# Exploring a minibinder interface on a DUF2884 family protein

The target is a bacterial protein of the DUF2884 family, and the sequence used here may be just one domain of it.

Target sequence: MFLREDYIQLRITSGVMRKMLLAAALSVTAMTAHADYQCSVTPRDDVIVSPQTVQVKGENGNLVITPDGNVMYNGKQYSLNAAQREQAKDYQAELRSTLPWIDEGAKSRVEKARIALDKIIVQEMGESSKMRSRLTKLDAQLKEQMNRIIETRSDGLTFHYKAIDQVRAEGQQLVNVNATQTGNGRNFTGQH

The site is mostly helical, with hydrophobic side chains bordered by charged and polar ones. The binder has 64 residues and three helices.

Starting binder: MRKKIIKVFREAISEDDALFAVFLAIWAVRFLKEVRKDEDDDDEEEEEEFFKEVKAFFSRNISN

Backbone model:
């Protein structure tokens, strides 16, 4: 039997959120810790960060945590002991710091890759190559897709878990089409 | 040229950054397609191997 208090406790003691958020981007279940799917511990939730609260919304309910460690679950405030209150503070603080770190880190890595690719284009094809403008266009498209996952608001950020599935599906379709067009001689049957 | 581009994408795709890896894989496929349109490159074997890696990556992460 899964109790509301057990769910709240599971969430606030779940451990390293940065790795869980990153793992959720690619895997429905495969990259999560070995064999722990029974309690829905995999983060399949939207995370909404604002100055006043961190909200975790998903199929298991709506969890709202304040910086002071106050917890509401589905609109009802819960009494926490001192240890649980500290865990709640740590959990919301981790979510609050992790989303900007992921977003900034991902965009920084993309920019580093863009610079390296542009340097290759200049070295191999010259400064006047139209491939440079094509790279710029693809970079803008990629950053637009990244913003669908982690949305920046004027007062905070929203991590859209469901948008990951859409981006992943678009990526699979793109790979299947381009794999048949690469001239490798044998189209892979993994396409649908 | 394609081998150098593929090396950049392999280095950028990290085992520890699953969200970022999805975006980079999409970007890599789109960009290598653009390169192939404008360049007659001898690294077709390397590109084929890279696309197999990308396809396996997506198949692993899509299958339940």
């Amino acid at each position: 039997m899964f109790l509301r208090e057990d769910y709240i406790q599971l969430r606030i003691t779940s451990g390293v959120m940065r790795k869980m958020l990153l793992a959720a981007a690619l895997s429905v279940t495969a990259m999560t810790a070995h064999a722990d799917y029974q309690c829905s511990v995999t983060p399949r939730d939207d995370v909404i960060v604002s100055p006043q609260t961190v909200q975790v919304k998903g199929e298991n309910g709506n969890l709202v945590i304040t910086p002071d460690g106050n917890v509401m679950y589905n609109g009802k405030q819960y009494s926490l002991n001192a240890a649980q209150r500290e865990q709640a503070k740590d959990y919301q603080a981790e979510l609050r710091s992790t989303l900007p770190w992921i977003d900034e880190g991902a965009k920084s890595r993309v920019e580093k890759a863009r610079i390296a690719l542009d340097k290759i284009i200049v070295q191999e094809m010259g400064e006047s190559s139209k491939m440079r403008s094509r790279l710029t266009k693809l970079d803008a498209q990629l950053k637009e897709q990244m913003n669908r996952i982690i949305e920046t608001r004027s007062d905070g950020l929203t991590f859209h878990y469901k948008a990951i599935d859409q981006v992943r599906a678009e990526g699979q379709q793109l790979v299947n089409v381009n794999a048949t067009q690469t001239g490798n001689g044998r189209n892979f049957t993994g396409q649908h | 040229m394609r081998k150098k581009i593929i090396k950049v994408f392999r280095e950028a795709i990290s085992e520890d950054d699953a969200l970022f890896a999805v975006f980079l894989a999409i970007w890599a496929v789109r960009f290598l397609k653009e390169v192939r349109k404008d360049e007659d490159d001898d690294d077709e074997e390397e590109e084929e191997e890279f696309f197999k890696e990308v396809k396996a990556f997506f198949s692993r992460n899509i299958s339940n």

All structures and effects on binding described here are computed, with none measured. Each round mutates the template, meaning the best design so far, and is compared with it.

## The third helix and the middle helix

Round 1, F57->W + I62->Q, is predicted to be tolerated, with no real change. Binder position 57 makes no steady target contact with either ring. Nearby in helix 3, I62 packs against the target's R168 and Q172, whereas glutamine hydrogen-bonds to Q172, a plausible exchange on a polar surface. The template stays as it is.

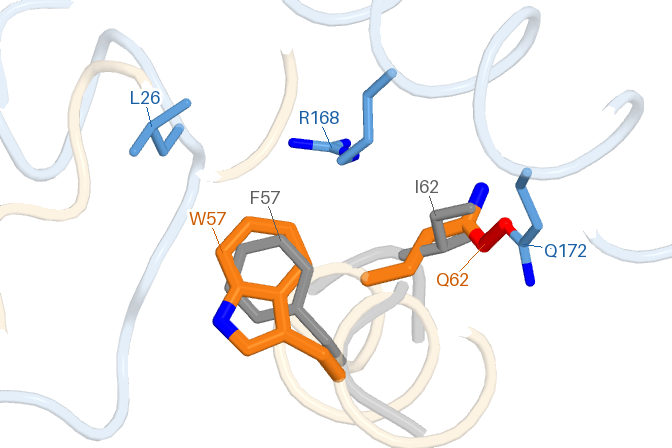
I62->Q and F57->W near target L26, R168 and Q172, with old side chains gray, new ones orange and target residues blue. Dashes in these pictures mark polar contacts in a single prediction; the text follows the consensus of the predictions, so the two can differ.

In round 2, D17->Q + F31->L is predicted to diminish binding, and the variant has no reliable placement on the target. Binder D17 forms a salt bridge with target R109, which neutral glutamine cannot keep. Binder F31 nestles among target L117, I121, M131, L135 and L138, a hollow that leucine may underfill. Either loss could be responsible.

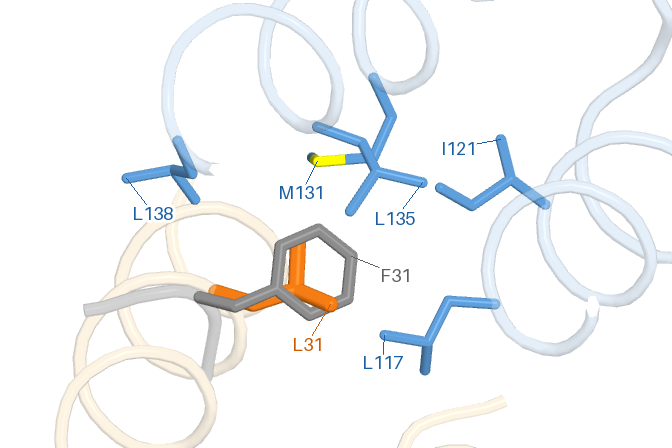
F31->L among target L117, I121, M131, L135 and L138.

Round 3 tries E34->R + E48->Y, which is predicted to be harmful. Binder E34 lies against target L138, while E48 has no steady partner. The modelled complex becomes uncertain, so one can only infer that arginine may be unwelcome near the target's positive R134.

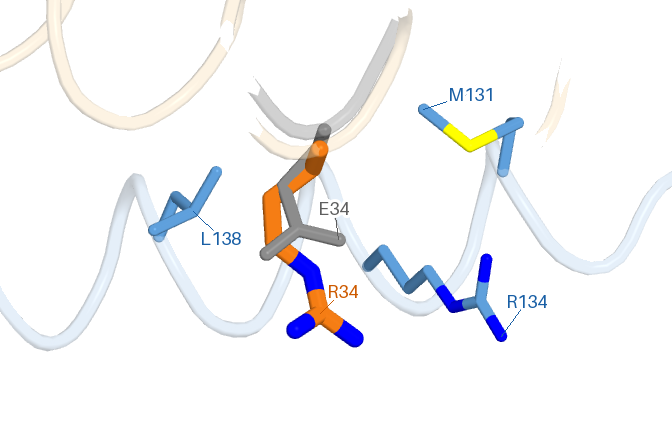
E34->R beside target M131, R134 and L138.

K55->P + F57->N, in round 4, is expected to reduce affinity. Binder K55 rests on target V175, and F57 lacks a steady contact. No dependable binding geometry emerges, perhaps because proline, lacking a backbone amide hydrogen, disturbs helix 3.

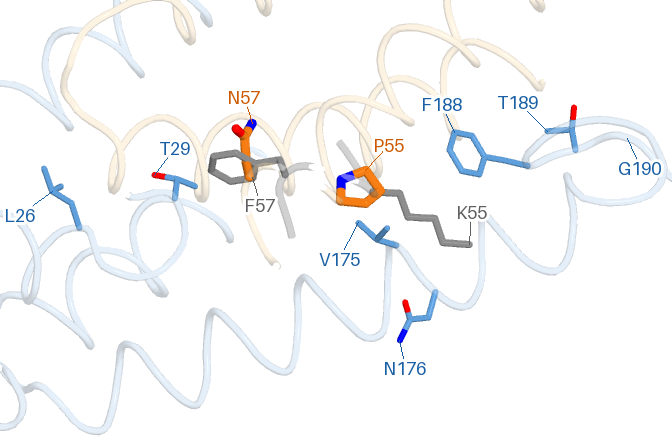
K55->P and F57->N near target residues including V175 and N176.

Round 5 combines R30->E + E34->R + R36->G + R60->V and is predicted to be damaging. In the template, R30 lies against target L138 and L174, E34 meets L138, R36 grazes N178, and R60 has no steady partner. Two charge reversals and a helix-loosening glycine offer several explanations, which the uncertain complex cannot separate.

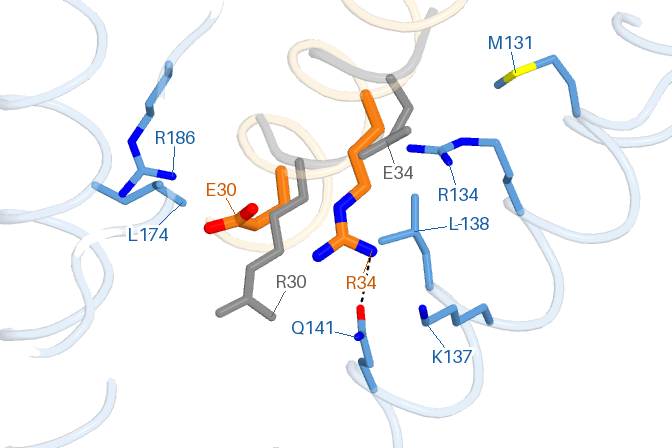
E34->R and R30->E near target R134, K137, L138 and L174.

For round 6, E34->D + F51->D is predicted to diminish binding, again without a trustworthy placement. Aspartate keeps the charge of binder E34 but shortens its reach toward target L138. Binder F51 has no steady target contact here, though replacing its ring with a charge might unsettle the binder's own fold.

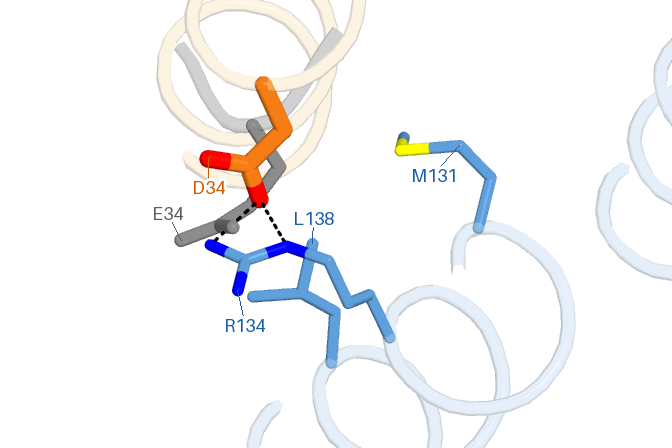
E34->D beside target M131, R134 and L138.

## Around the start of the middle helix

Round 7 introduces K4->E + L19->E + V22->I + I62->V and is predicted to be harmless, leaving binding about level. Binder position 4 keeps touching target I120, but its salt bridge with E124 becomes a close pairing of like charges. Position 19 moves from target A25 to L22 and L26, position 22 moves from target L26 to R168, and position 62 keeps R168 while losing Q172. Gains and losses may cancel, and the template is unchanged.

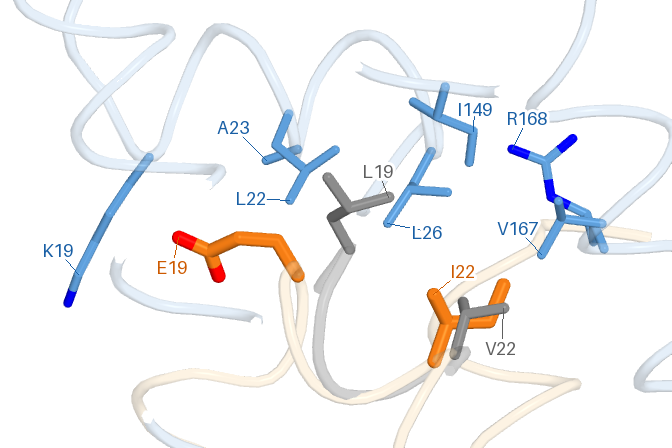
L19->E and V22->I near target L22, L26, V167 and R168.

D16->M + F20->V + K33->N + R36->F, the set in round 8, is predicted to be harmful and yields no convincing complex. Of these binder residues, only F20 has substantial contacts, with target A106 and R109. K33 and R36 merely brush N178, and D16 has no steady partner. The contacts do not single out a cause.

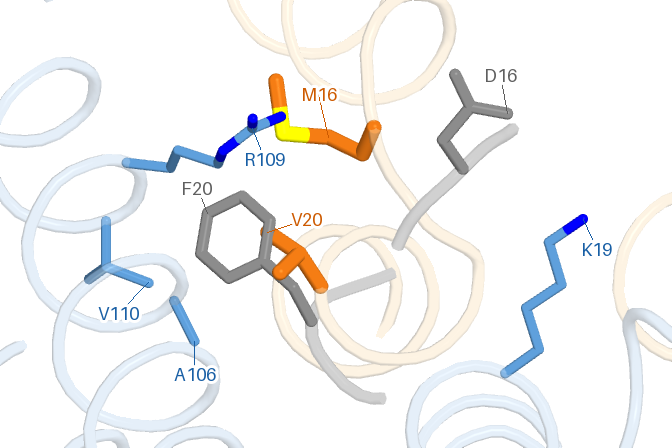
F20->V and D16->M near target K19, A106, R109 and V110.

Round 9, A18->P + K33->Q, is predicted to boost binding. Binder position 18 touches target L26 both before and after, and proline often suits the first turn of a helix, as here. Where K33 only grazes target N178, Q33 packs against it and forms a hydrogen bond, a natural pairing of amides. Either mutation may contribute, and both enter the template.

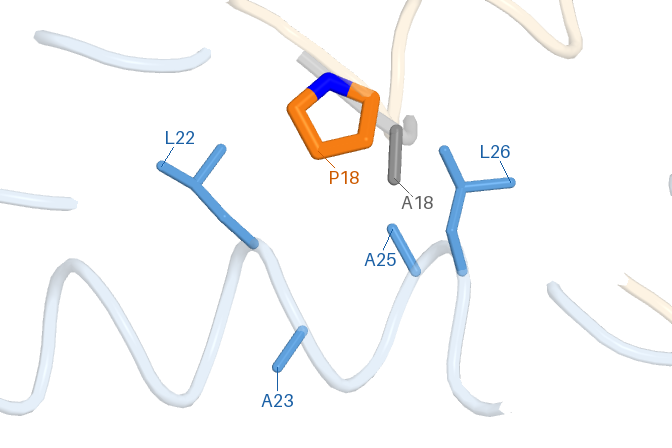
A18->P beside target L22, A23, A25 and L26.

## The central hydrophobic face

In round 10, A12->L + F23->M + W27->F + V29->T is expected to enhance affinity greatly. Binder A12 hardly reaches the target, whereas leucine packs on its K112 and A113. Binder M23 retains target M146 but gives up the contacts F23 makes with L142, I149 and V167. F27 keeps target V110, A113, L117, L135 and L142, shedding the tryptophan's contacts with R114, L138 and D139. T29 stays on target L174 but leaves N178, as does binder Q33.

Smaller central side chains may let the helices seat more comfortably while L12 fills a gap, though no mutation is tested alone. All four are carried forward.

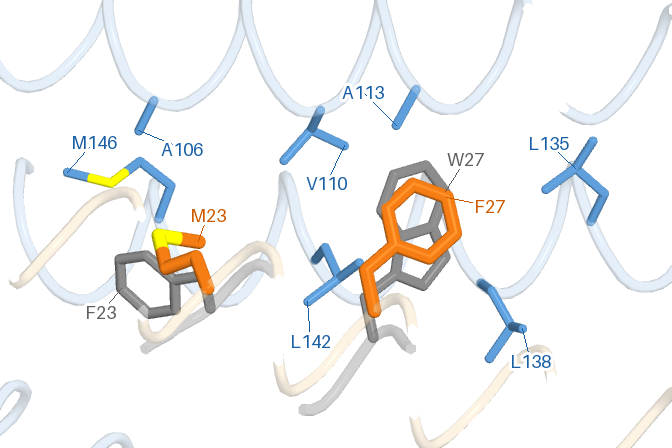
W27->F and F23->M against target V110, A113, L135, L142 and M146.

Round 11 pairs L19->Y + K55->Q and is predicted to be damaging. Binder L19 touches target L22 and L26, while tyrosine keeps L22 and reaches I102, A106, I149 and I164. Binder Q55 stays on target V175 and adds a hydrogen bond to N176. Although the neighboring binder F20 loses target L22, these richer contacts do not readily explain the decline.

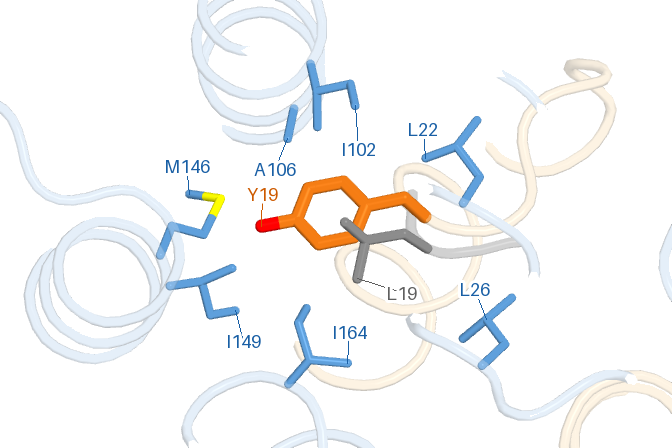
L19->Y near target L22, I102, A106, I149 and I164.

With D16->T + F31->Y, round 12 is predicted to diminish binding sharply. Binder position 16 goes from skimming target K19 to packing on R109. Y31 keeps the hydrophobic neighbors of F31 and hydrogen-bonds to the backbone of target M131. That bond may not repay the cost of burying a hydroxyl, though the mutation at 16 could also be responsible.

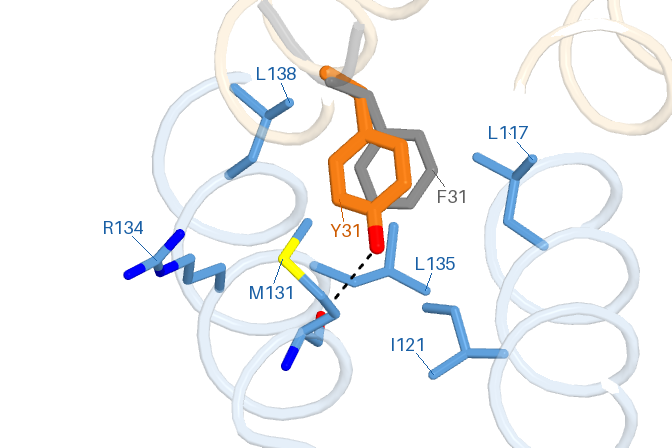
F31->Y among target L117, I121, M131, L135 and L138.

## The ends and flanks of the helices

Round 13, M1->R + V35->M + F51->S + V54->A, is predicted to be very harmful, with no credible placement. Binder M1 lies on target I120, I121, E124 and M125, a largely greasy patch that may suit arginine poorly. In this template F51 packs on target N178, while V35 and V54 just brush M131 and V175. Shrinking F51 and V54 could also weaken the binder's fold.

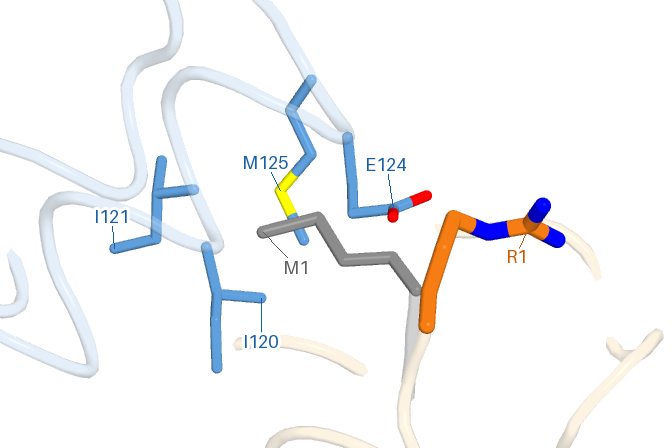
M1->R beside target I120, I121, E124 and M125.

L24->E + S63->Y, in round 14, is expected to reduce affinity substantially. Binder position 24 packs on target R109 either way, with no salt bridge appearing for glutamate. S63 has only glancing contacts, and Y63 has no steady ones. Elsewhere, binder E34 loses the salt bridge it makes with target R134 in this template. One possibility is that position 24 needs a nonpolar side chain.

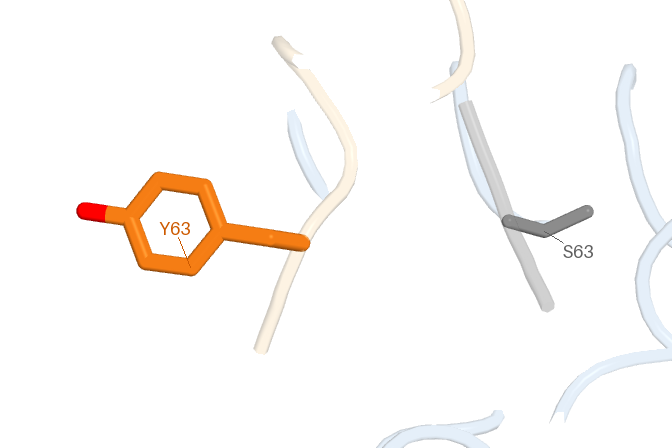
S63->Y, with the old binder laid onto the new pose and no target residue close enough to draw.

Round 15 tests L24->A + K55->P, which is predicted to be severely damaging and leaves the binder's position unresolved. Alanine removes most of the side chain that meets target R109, and proline again interrupts helix 3 where it faces target V175. Both mutations echo earlier rounds, but neither is isolated.

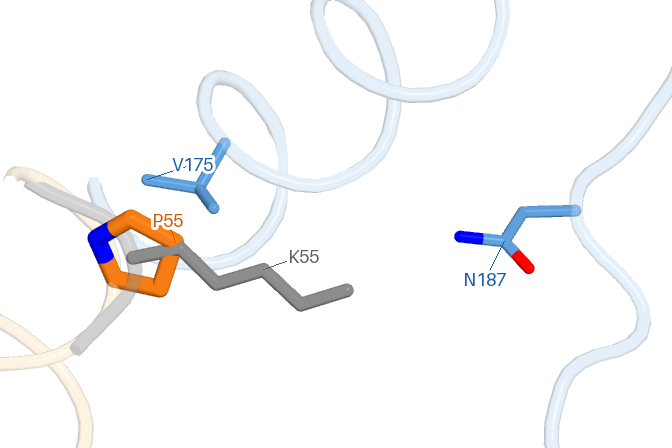
K55->P near target V175 and N187, with the variant laid onto the earlier design's pose.

## The surface around target L26 and I149

In round 16, L19->W + S63->G is predicted to diminish binding. Binder W19 keeps target L22 and L26 and adds I102 and I149, while G63 scarcely meets the target. Binder R30 and R36 even gain hydrogen bonds to target Q145 and N178. The contacts leave the result unexplained, although a bulky ring beside binder F20 might cause crowding.

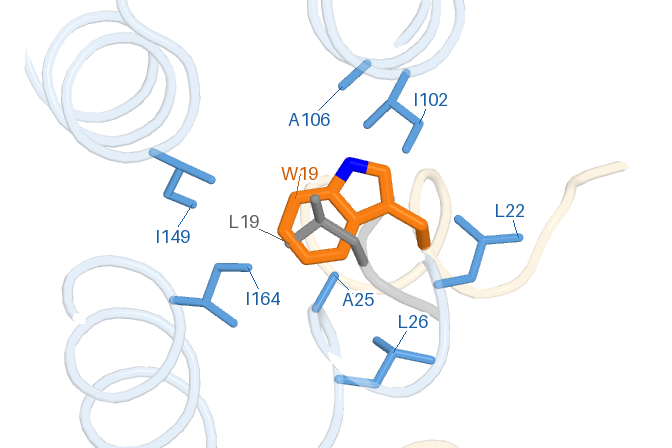
L19->W near target L22, L26, I102 and I149.

V22->A + N61->M, the pair in round 17, is expected to reduce affinity markedly. Binder V22 packs on target L26, whereas alanine only grazes V167. M61 takes up contact with target L26 and R168, but binder L19 and F20 lose target L22, and F9 loses A113. The new packing may be poor compensation for this rearrangement.

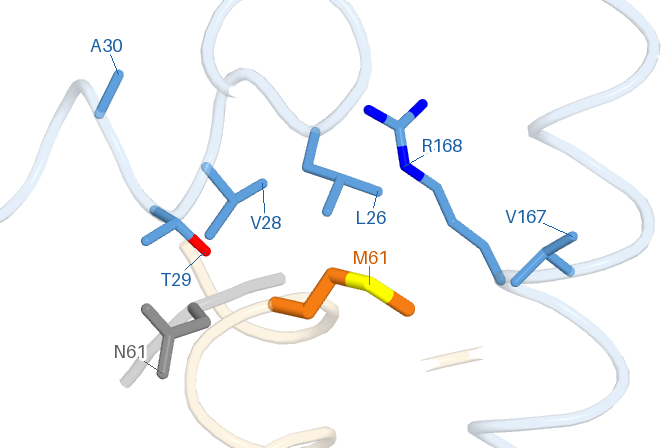
N61->M near target L26, V167 and R168.

Round 18, L19->Y + F20->A, is predicted to be advantageous. The binder shifts, and Y19 leaves target L22 and L26 for a hydrophobic pocket formed by I102, A106, M146, I149, I150 and I164. Binder F20 spreads across target L22, W101, I102, G105, A106 and R109, while alanine touches only A106. Binder L12 also gains a backbone hydrogen bond to target R109, and M23 and L24 reach target I149 and V110.

Tyrosine also appears in round 11, with F20 still present, so trimming that neighbor plausibly gives the ring room to settle. That round also carries K55->Q, which keeps this an inference. Both mutations join the template.

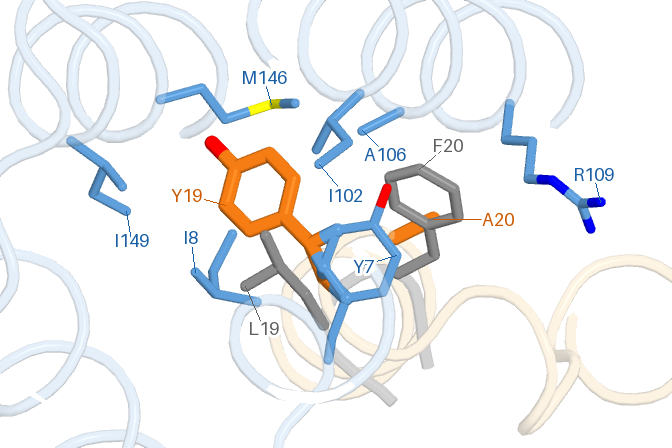
L19->Y and F20->A near target I102, A106, R109, M146 and I149.

## What the target asks of a binder

The best design carries the mutations from rounds 9, 10 and 18. It has a confidently modelled interface and is predicted to bind far better than the start.

Final binder: MRKKIIKVFRELISEDDPYAAVMLAIFATRFLQEVRKDEDDDDEEEEEEFFKEVKAFFSRNISN

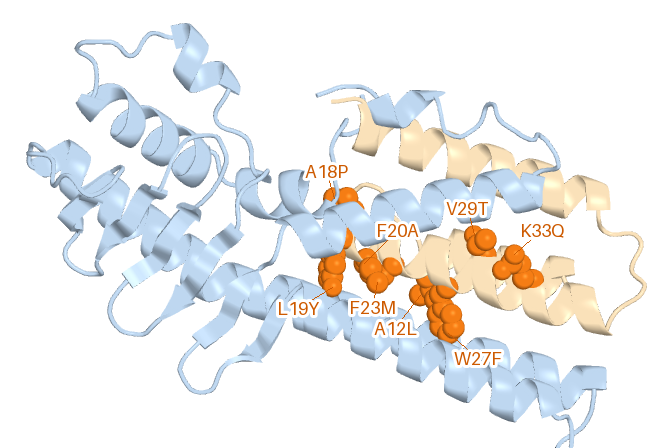
The whole final complex, with the target pale blue, the binder pale orange and side chains that differ from the start as orange spheres.

The predictions favor a hydrophobic middle helix with carefully sized side chains. Binder Y19, paired with small A20, fills the pocket around target I102 and I149. Flexible M23, aliphatic L24 and aromatic F27 cover the target from V110 to M146, and F31 sits among L117, I121 and L135. From the binder's first helix and its tip, L12 and M1 add nonpolar contacts with target A113 and I121.

At the rim, the favored design keeps complementary charges: binder K4 with target E124, D17 with R109, R30 with E170, and E34 and D38 with R134. It has proline at the start of helix 2 and an intact helix 3 along target V175.

Because mutations always come in groups, the cautions are provisional. The predictions argue against proline at binder position 55, leucine or tyrosine at 31, alanine or glutamate at 24, arginine or aspartate at 34, and large rings at both 19 and 20. They favor overall fit over simply adding contacts.